A nanobody against an ArsR family regulator from Thiotrichales

An asparagine near the end of a helix sits at the heart of this site, offering hydrogen bonds from both its backbone and its side chain. It belongs to our target, a bacterial regulatory protein of the ArsR family from Thiotrichales, and the binder is a nanobody. Every structure and every judgement of binding here comes from computation, not experiment.

Target sequence: MSSITNFLKVISDKNRLIILYVLNKNTLCVCDIQKLISLTQGALSIQLKNLVTTGLLESFKQGKWVFYKLDKNIPKYQLNILNELFKQVDKDEEVQQIISRLEISEICKI

Starting nanobody: QVQLVESGGGLVQPGRSLRLSCAASGYTLSGFYTAWYRQAPGKQRELVASIGGIGNINYADSVKGRFTISRDNGKNTVYLQMNSLKPEDTAVYYCNVGFSSYWGQGTQVTVSS

Predicted complex (target, then binder):
Amino acid sequence: MSSITNFLKVISDKNRLIILYVLNKNTLCVCDIQKLISLTQGALSIQLKNLVTTGLLESFKQGKWVFYKLDKNIPKYQLNILNELFKQVDKDEEVQQIISRLEISEICKI
Amino acid sequence: QVQLVESGGGLVQPGRSLRLSCAASGYTLSGFYTAWYRQAPGKQRELVASIGGIGNINYADSVKGRFTISRDNGKNTVYLQMNSLKPEDTAVYYCNVGFSSYWGQGTQVTVSS
């Protein structure tokens, strides 16, 4: 039960949900994620560490940059819940406006 | 530059099948989000099926069990197998890679008797 409630607490935050949504679409470095989220780089790093610690993200280093993506080992029930939420985020006009400003050609490449 | 070309649409009777293809150039599909969306006249574009960055597959409730998304990395192409088609599946189908900036031109699917 505690892992379920912890998962729900983590995803109830607007910024963390947007981060998960965009990382389902692309592997991104912190600087690209920061373009989409109105947080300082320090505050964003704390959010990303939280998401890694809870098992929703994994990170890796490529050159001098740290990249983030969804964790391959997310429990199936959690991934199913996230997918349902992502369907709703797809319809959110505010979020779609935010992410429309970031193009694949402008992001850090692995 | 990224280019996406959808094909495989057409006019079919209810209960029949179609297979849509989306060929990508200027972008490697492997390891990235790829998706099929559809838009019927007067409606918002809606997600039909997706393959996320970790290979996670997602379907709209209305198509579960009838549609199958797949990707051929060797051909850099994503597919949508549409079985048991219904009139409500009538729409222009678009493929999308990554964020909203890269869309194909669309392929029309019309299901009517």
């Amino acid at each position: 039960m505690s892992s379920i409630t912890n998962f729900l607490k983590v995803i109830s935050d607007k910024n963390r949900l947007i981060i998960l949504y965009v990382l389902n679409k692309n592997t991104l470095c912190v600087c690209d994620i920061q373009k989409l989220i109105s947080l300082t780089q320090g505050a964003l790093s704390i959010q990303l560490k939280n998401l890694v610690t809870t098992g929703l993200l994994e990170s890796f280093k490529q050159g001098k940059w740290v990249f983030y993506k969804l964790d391959k080992n997310i429990p199936k029930y959690q991934l199913n819940i996230l997918n349902e939420l992502f369907k709703q985020v797809d319809k959110d006009e505010e979020v779609q406006q935010i992410i429309s400003r970031l193009e694949i050609s402008e992001i850090c490449k692995i | 530059q990224v280019q996406l070309v959808e094909s495989g649409g057409g006019l079919v009777q209810p209960g029949r099948s179609l297979r849509l293809s989306c060929a990508a150039s200027g972008y490697t599909l492997s390891g990235f989000y790829t998706a099929w969306y559809r838009q019927a006249p007067g409606k918002q574009r809606e997600l039909v099926a997706s393959i996320g960055g970790i290979g996670n597959i997602n379907y709209a409730d209305s198509v579960k069990g009838r549609f199958t998304i797949s990707r051929d990395n060797g051909k850099n192409t994503v597919y949508l197998q549409m079985n048991s088609l219904k009139p409500e599946d009538t729409a222009v189908y678009y493929c999308n890679v990554g964020f909203s900036s890269y869309w194909g031109q669309g392929t029309q699917v019309t299901v009517s008797s």

Numbering runs sequentially along each chain, without an antibody scheme. The asparagine is target N24. In the starting model, the nanobody's CDR2 meets it and spreads over target L70, L79, N83 and K87. CDR1 lies against target K25 and N26, while CDR3 puts F99 among target V22, L28, I99 and L102. Changes are always in the nanobody, and each variant is compared with the parent, the best design so far.

The first variant, Y33→D/N56→M, ranks far worse. In the parent, Y33 of CDR1 lies against target K25 and bonds to it backbone to backbone, while N56 of CDR2 hydrogen-bonds to target N24. The variant cannot be placed with confidence. Losing either the ring or the amide could be responsible.

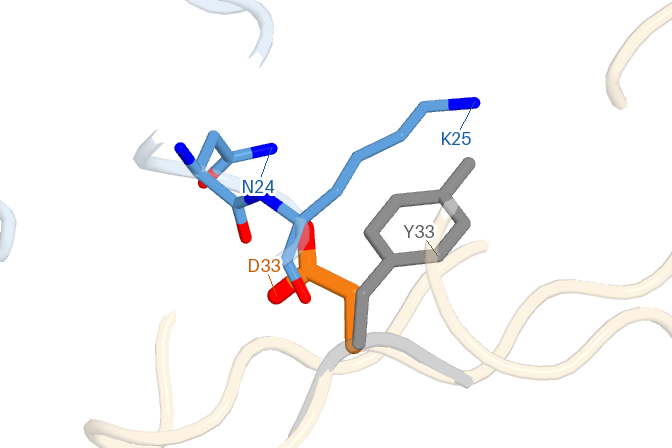
Y33→D is laid onto the parent's pose near target N24 and K25, with the old side chain gray, the new one orange and the target blue. Here and below, any dashes link polar atoms that lie close in one sampled model; the text goes by what most predictions agree on, which may be fewer bonds.

I57→N, in CDR2, is computed to be strongly unfavorable, and no reliable pose emerges. I57 only grazes target N83, so its contacts do not explain this. The hydrophobic side chain may help support the loop itself.

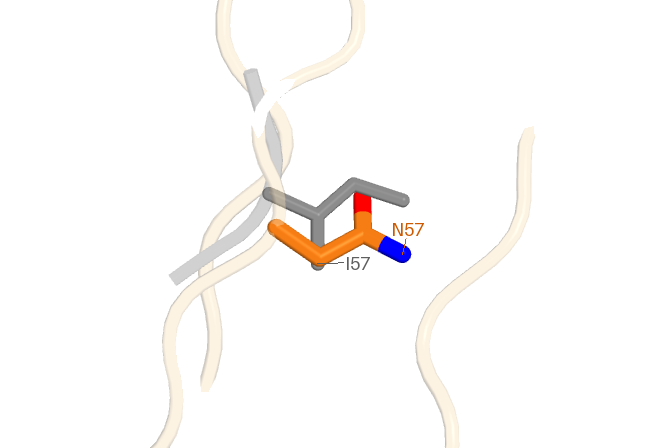
I57→N is shown with no target residue close enough to draw.

With Y33→L/I57→N, the modelled interaction gets much weaker, and the placement is again uncertain. Leucine removes the ring that rests on target K25, but I57→N is damaging enough alone that we learn little about position 33.

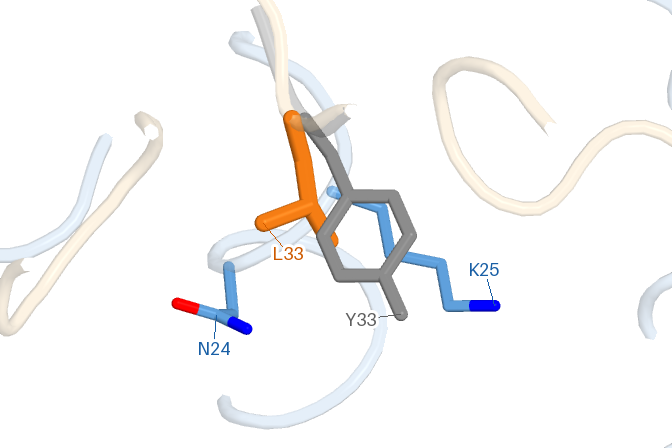
Y33→L is laid onto the parent's pose beside target N24 and K25.

F99→L, in CDR3, ranks better. Leucine keeps the phenylalanine's packing against target V22, K25, N26, L28 and I99, gives up target L102, and adds a backbone hydrogen bond to target N26. Elsewhere, binder N58 gains a bond to the backbone of target N83, and binder Y27 leaves target I104. The smaller hydrophobe probably lets the nanobody settle more snugly. This becomes the parent.

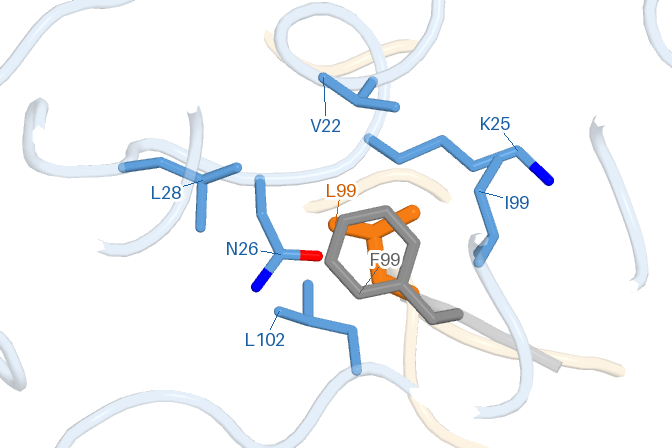
F99→L is shown among target V22, K25, N26, L28, I99 and L102.

G98→P/L99→D is expected to be a much weaker binder and has no trustworthy pose. Aspartate would put a charge into the largely greasy patch that leucine covers. Proline would constrain the CDR3 backbone where glycine just brushes target K25 and N26. Either could be costly.

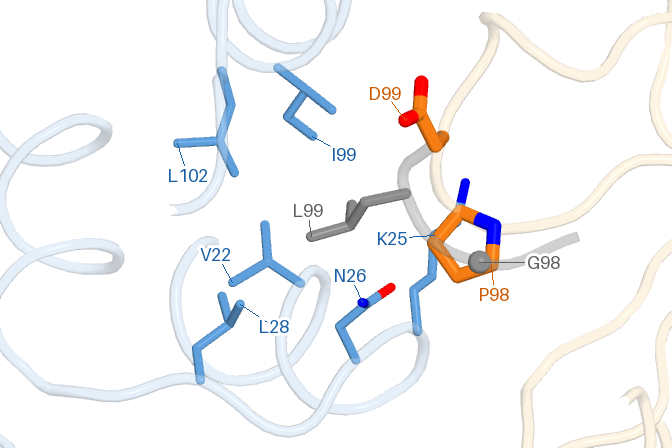
G98→P/L99→D is laid onto the parent's pose near target V22, K25, N26, L28, I99 and L102.

For G53→A/S101→R, the modelled interaction gets stronger. In CDR2, alanine preserves the glycine's backbone bond to target N24 and adds packing against that residue. In CDR3, serine has no lasting contact, whereas arginine reaches the backbone of target S100 and L102, where carbonyls are natural partners for its guanidinium, and rests against S100. Both changes add contacts, so the credit cannot be divided. Both are carried forward.

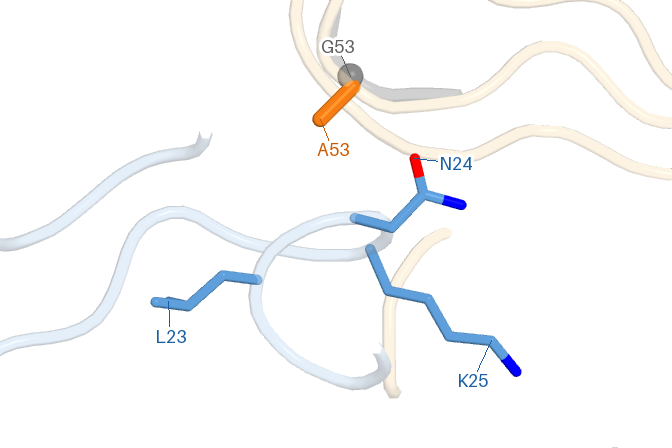
G53→A is shown next to target L23, N24 and K25.

N56→Y/R101→M ranks far worse, with no dependable pose. In this parent, binder N56 bonds to both target N24 and N83 while lying on target L79, an arrangement a bulky ring is unlikely to reproduce. Methionine, meanwhile, cannot donate the arginine's side-chain hydrogen bonds.

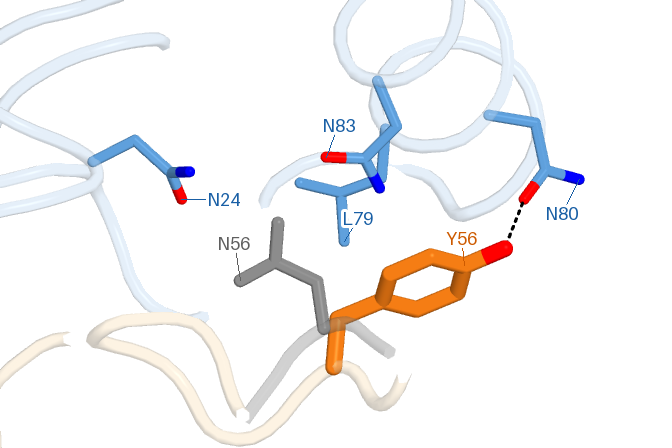
N56→Y is shown with target N24, L79, N80 and N83.

G52→Y, in CDR2, is computed to be highly unfavorable. The glycine is only in glancing contact with target N24, and with tyrosine there the nanobody finds no convincing position. There is probably too little room for a ring, or the loop needs glycine's flexibility.

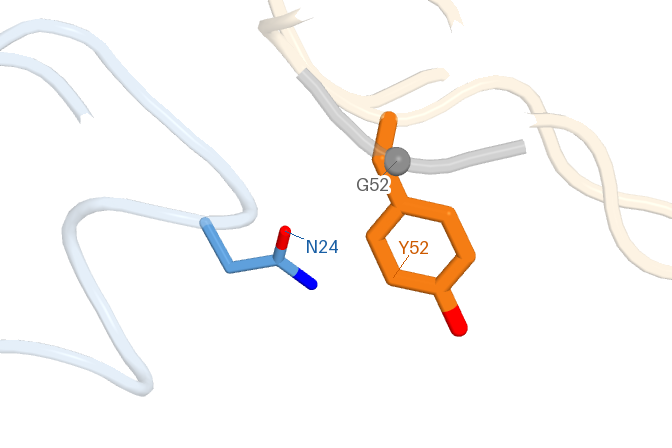
G52→Y is shown beside target N24.

N56→H is expected to bind much more weakly. Histidine still bonds to target N24 and N83 and packs against target L79, so the local contacts look intact. The losses lie elsewhere: binder N58 gives up its bond to the target N83 backbone and its packing on target K87, and binder R101 stops packing against target S100. The larger ring may keep its partners only by displacing its neighbors.

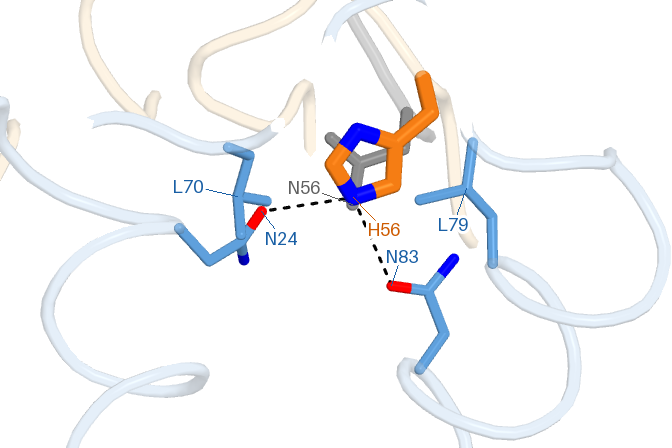
N56→H is shown among target N24, L70, L79 and N83.

A53→L/N56→T also ranks far worse. Leucine spreads over target N24, K25 and N26, but the backbone bond to N24 disappears. Threonine makes neither of the asparagine's bonds and scarcely reaches target L79 and N83. Binder I54 loses target L70, framework L47 loses target K87, and N58 loses its bond to target N83. The extra packing seems a poor exchange for close backbone pairing.

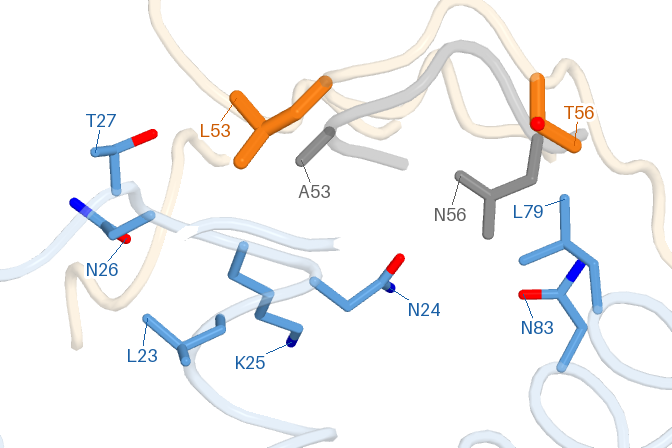
A53→L/N56→T is shown with target L23, N24, K25, N26, T27, L79 and N83.

The modelled interaction gets far weaker with N56→S/G98→S. S56 still touches target L79 but bonds to neither target N24 nor N83, presumably because it is too short. S98 gains a hydrogen bond to target N26, while binder L99 loses its own, and binder L47 and N58 stop packing on target K87. Position 56 is the likelier culprit, though it is not isolated here.

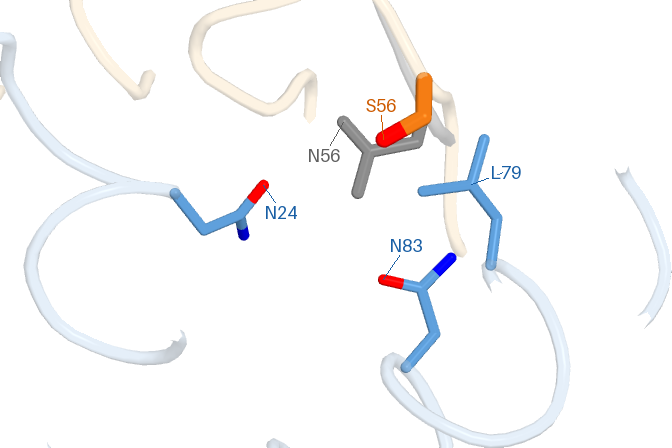
N56→S is shown near target N24, L79 and N83.

G52→A/I54→E is computed to be very unfavorable. Alanine, like glycine, hardly meets target N24. In CDR2, I54 covers target L70, K72 and L79, whereas glutamate retains only L70, even with that lysine nearby. Binder A53 loses its packing on target N24, N56 its bond to it, and L47 its contact with target K87. A charge on this greasy patch, or crowding at 52, may unseat the loop.

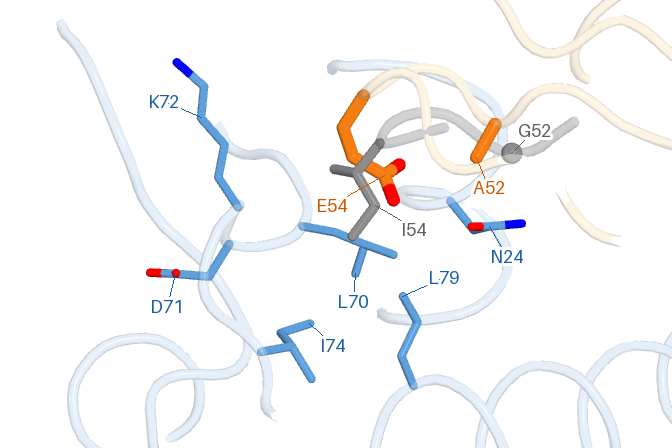
G52→A/I54→E is shown with target N24, L70, D71, K72, I74 and L79.

T34→N/G98→N is expected to be a stronger binder. Position 34, in CDR1, makes no persistent target contact before or after. N98 both packs against target N26 and hydrogen-bonds to it, where glycine barely reaches. Binder L99 loses its backbone bond to N26, and framework K64 gains a salt bridge with target E84. The pairing of amides is the visible explanation, though an indirect effect from 34 remains possible. This variant takes over as parent.

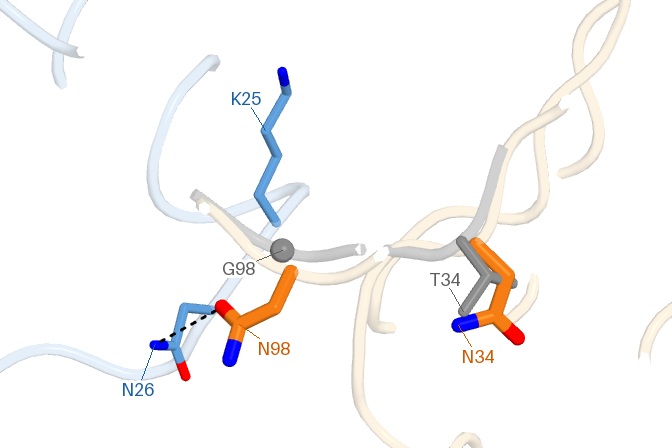
T34→N/G98→N is shown with target K25 and N26.

I54→V/N56→G ranks far worse and leaves the pose unresolved. Valine shortens the side chain covering target L70, K72 and L79, and glycine removes the amide linking target N24 and N83. Together they plausibly strip away much of CDR2's grip.

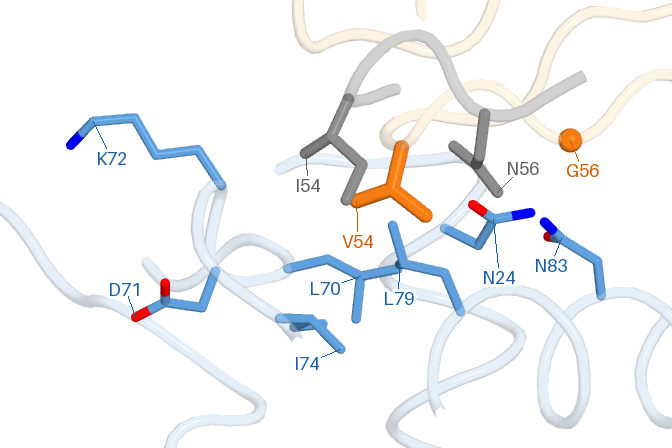
I54→V/N56→G is shown with target N24, L70, D71, K72, I74, L79 and N83.

N56→T, now on its own, makes the modelled interaction much weaker, with no credible placement. Threonine is polar, but its short, branched side chain probably cannot span target N24 and N83 as asparagine does. This change could by itself account for the earlier result with A53→L, so the cost of that leucine remains uncertain.

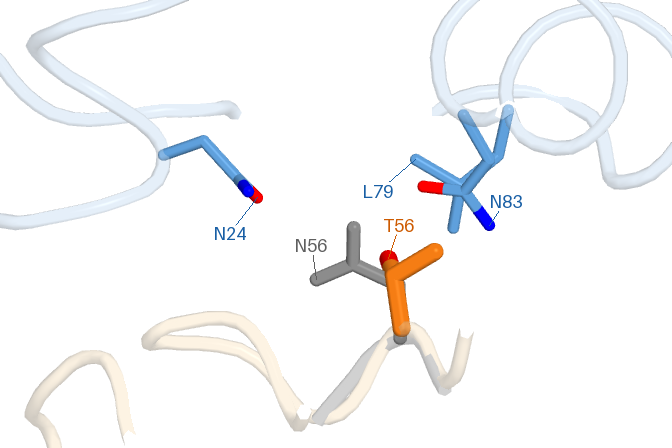
N56→T is laid onto the parent's pose near target N24, L79 and N83.

I57→V/L99→F ranks worse. The parent's I57 makes a backbone hydrogen bond to target N83, which valine reduces to a light touch. Phenylalanine keeps the leucine's contacts with target K25, N26 and L28 and adds target L102. The result agrees with the earlier preference for leucine, but the lost bond at 57 could matter as much.

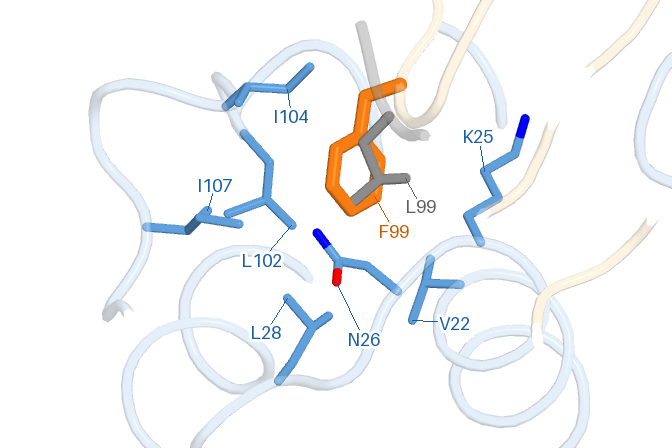
L99→F is shown among target V22, K25, N26, L28, L102, I104 and I107.

F32→Y/Y33→Q is expected to be a far weaker binder. Y32 packs against target N26 as phenylalanine does, and Q33 keeps both the packing and the backbone bond with target K25. The one loss is distant, a salt bridge between binder R101 and target E103. The contacts hardly explain so large a drop, although glutamine may cover the lysine less well than a ring.

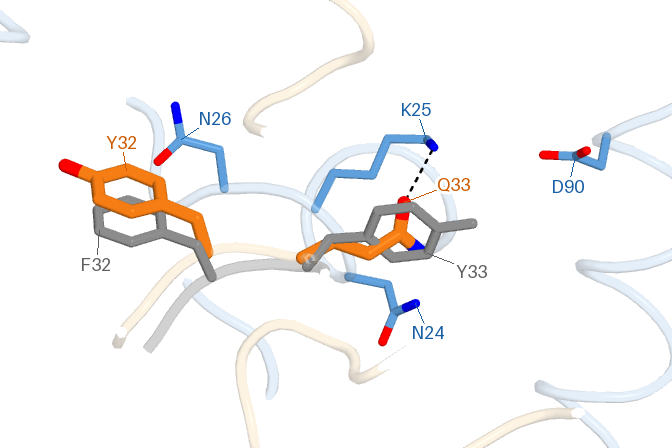
F32→Y/Y33→Q is shown with target N24, K25, N26 and D90.

I54→Y/N58→K is computed to be strongly unfavorable. The nanobody adopts a different pose. Y54 leaves the patch formed by target L70, K72 and L79, packs against target Y21, K25, F86, K87 and D90, and hydrogen-bonds to Y21, N24 and D90. K58 merely skims target E93, whereas N58 bonds to the target N83 backbone and packs on N83 and K87. The tyrosine's many new contacts evidently do not replace the original arrangement.

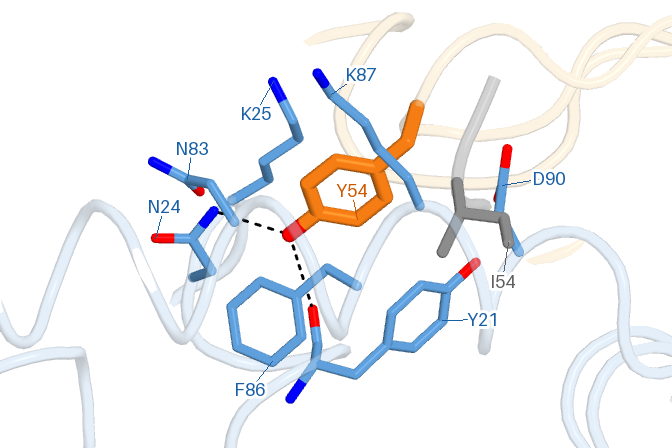
I54→Y is shown with the old binder laid onto the new pose, near target Y21, N24, K25, N83, F86, K87 and D90.

The best design overall carries T34→N/G53→A/G98→N/F99→L/S101→R. It ranks far better than the start, and its predicted interface is confident. Its framework takes part too, with Y37 bonding to target D90, Q44 to target E93, and D61 and K64 forming salt bridges with target K87 and E84, respectively.

Final nanobody: QVQLVESGGGLVQPGRSLRLSCAASGYTLSGFYNAWYRQAPGKQRELVASIGAIGNINYADSVKGRFTISRDNGKNTVYLQMNSLKPEDTAVYYCNVNLSRYWGQGTQVTVSS

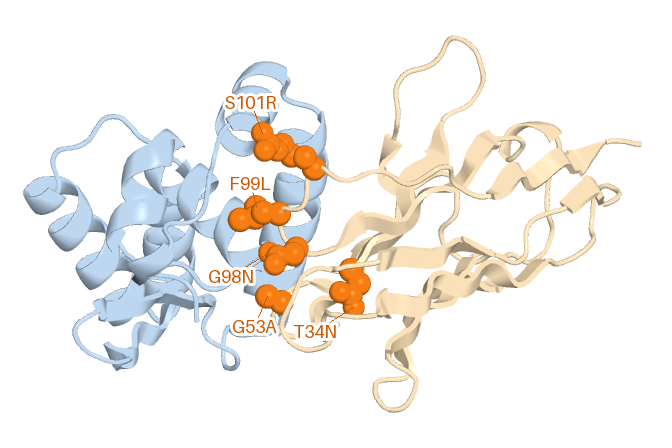
The whole final complex is shown with the target pale blue, the binder pale orange and the side chains that differ from the start as orange spheres.

What the predictions favor on this target is a compact, closely fitted CDR2 around target N24. Binder position 56 wants asparagine, linking target N24 and N83; every variant that replaces it ranks far worse. The preferred loop has glycine at 52, a small residue at 53 that preserves the backbone bond, isoleucine at 54 over target L70 and L79, isoleucine at 57, and asparagine at 58 against target N83 and K87. Around target K25 and N26, the models favor keeping F32 and Y33, with an amide at 98 and leucine at 99, while arginine at 101 reaches the target's S100 backbone and E103. Several of these preferences rest on paired changes and are correspondingly less certain. The things to avoid are bulky rings in CDR2, a polar residue at 57, and probably acidic side chains on the hydrophobic contacts at 54 and 99.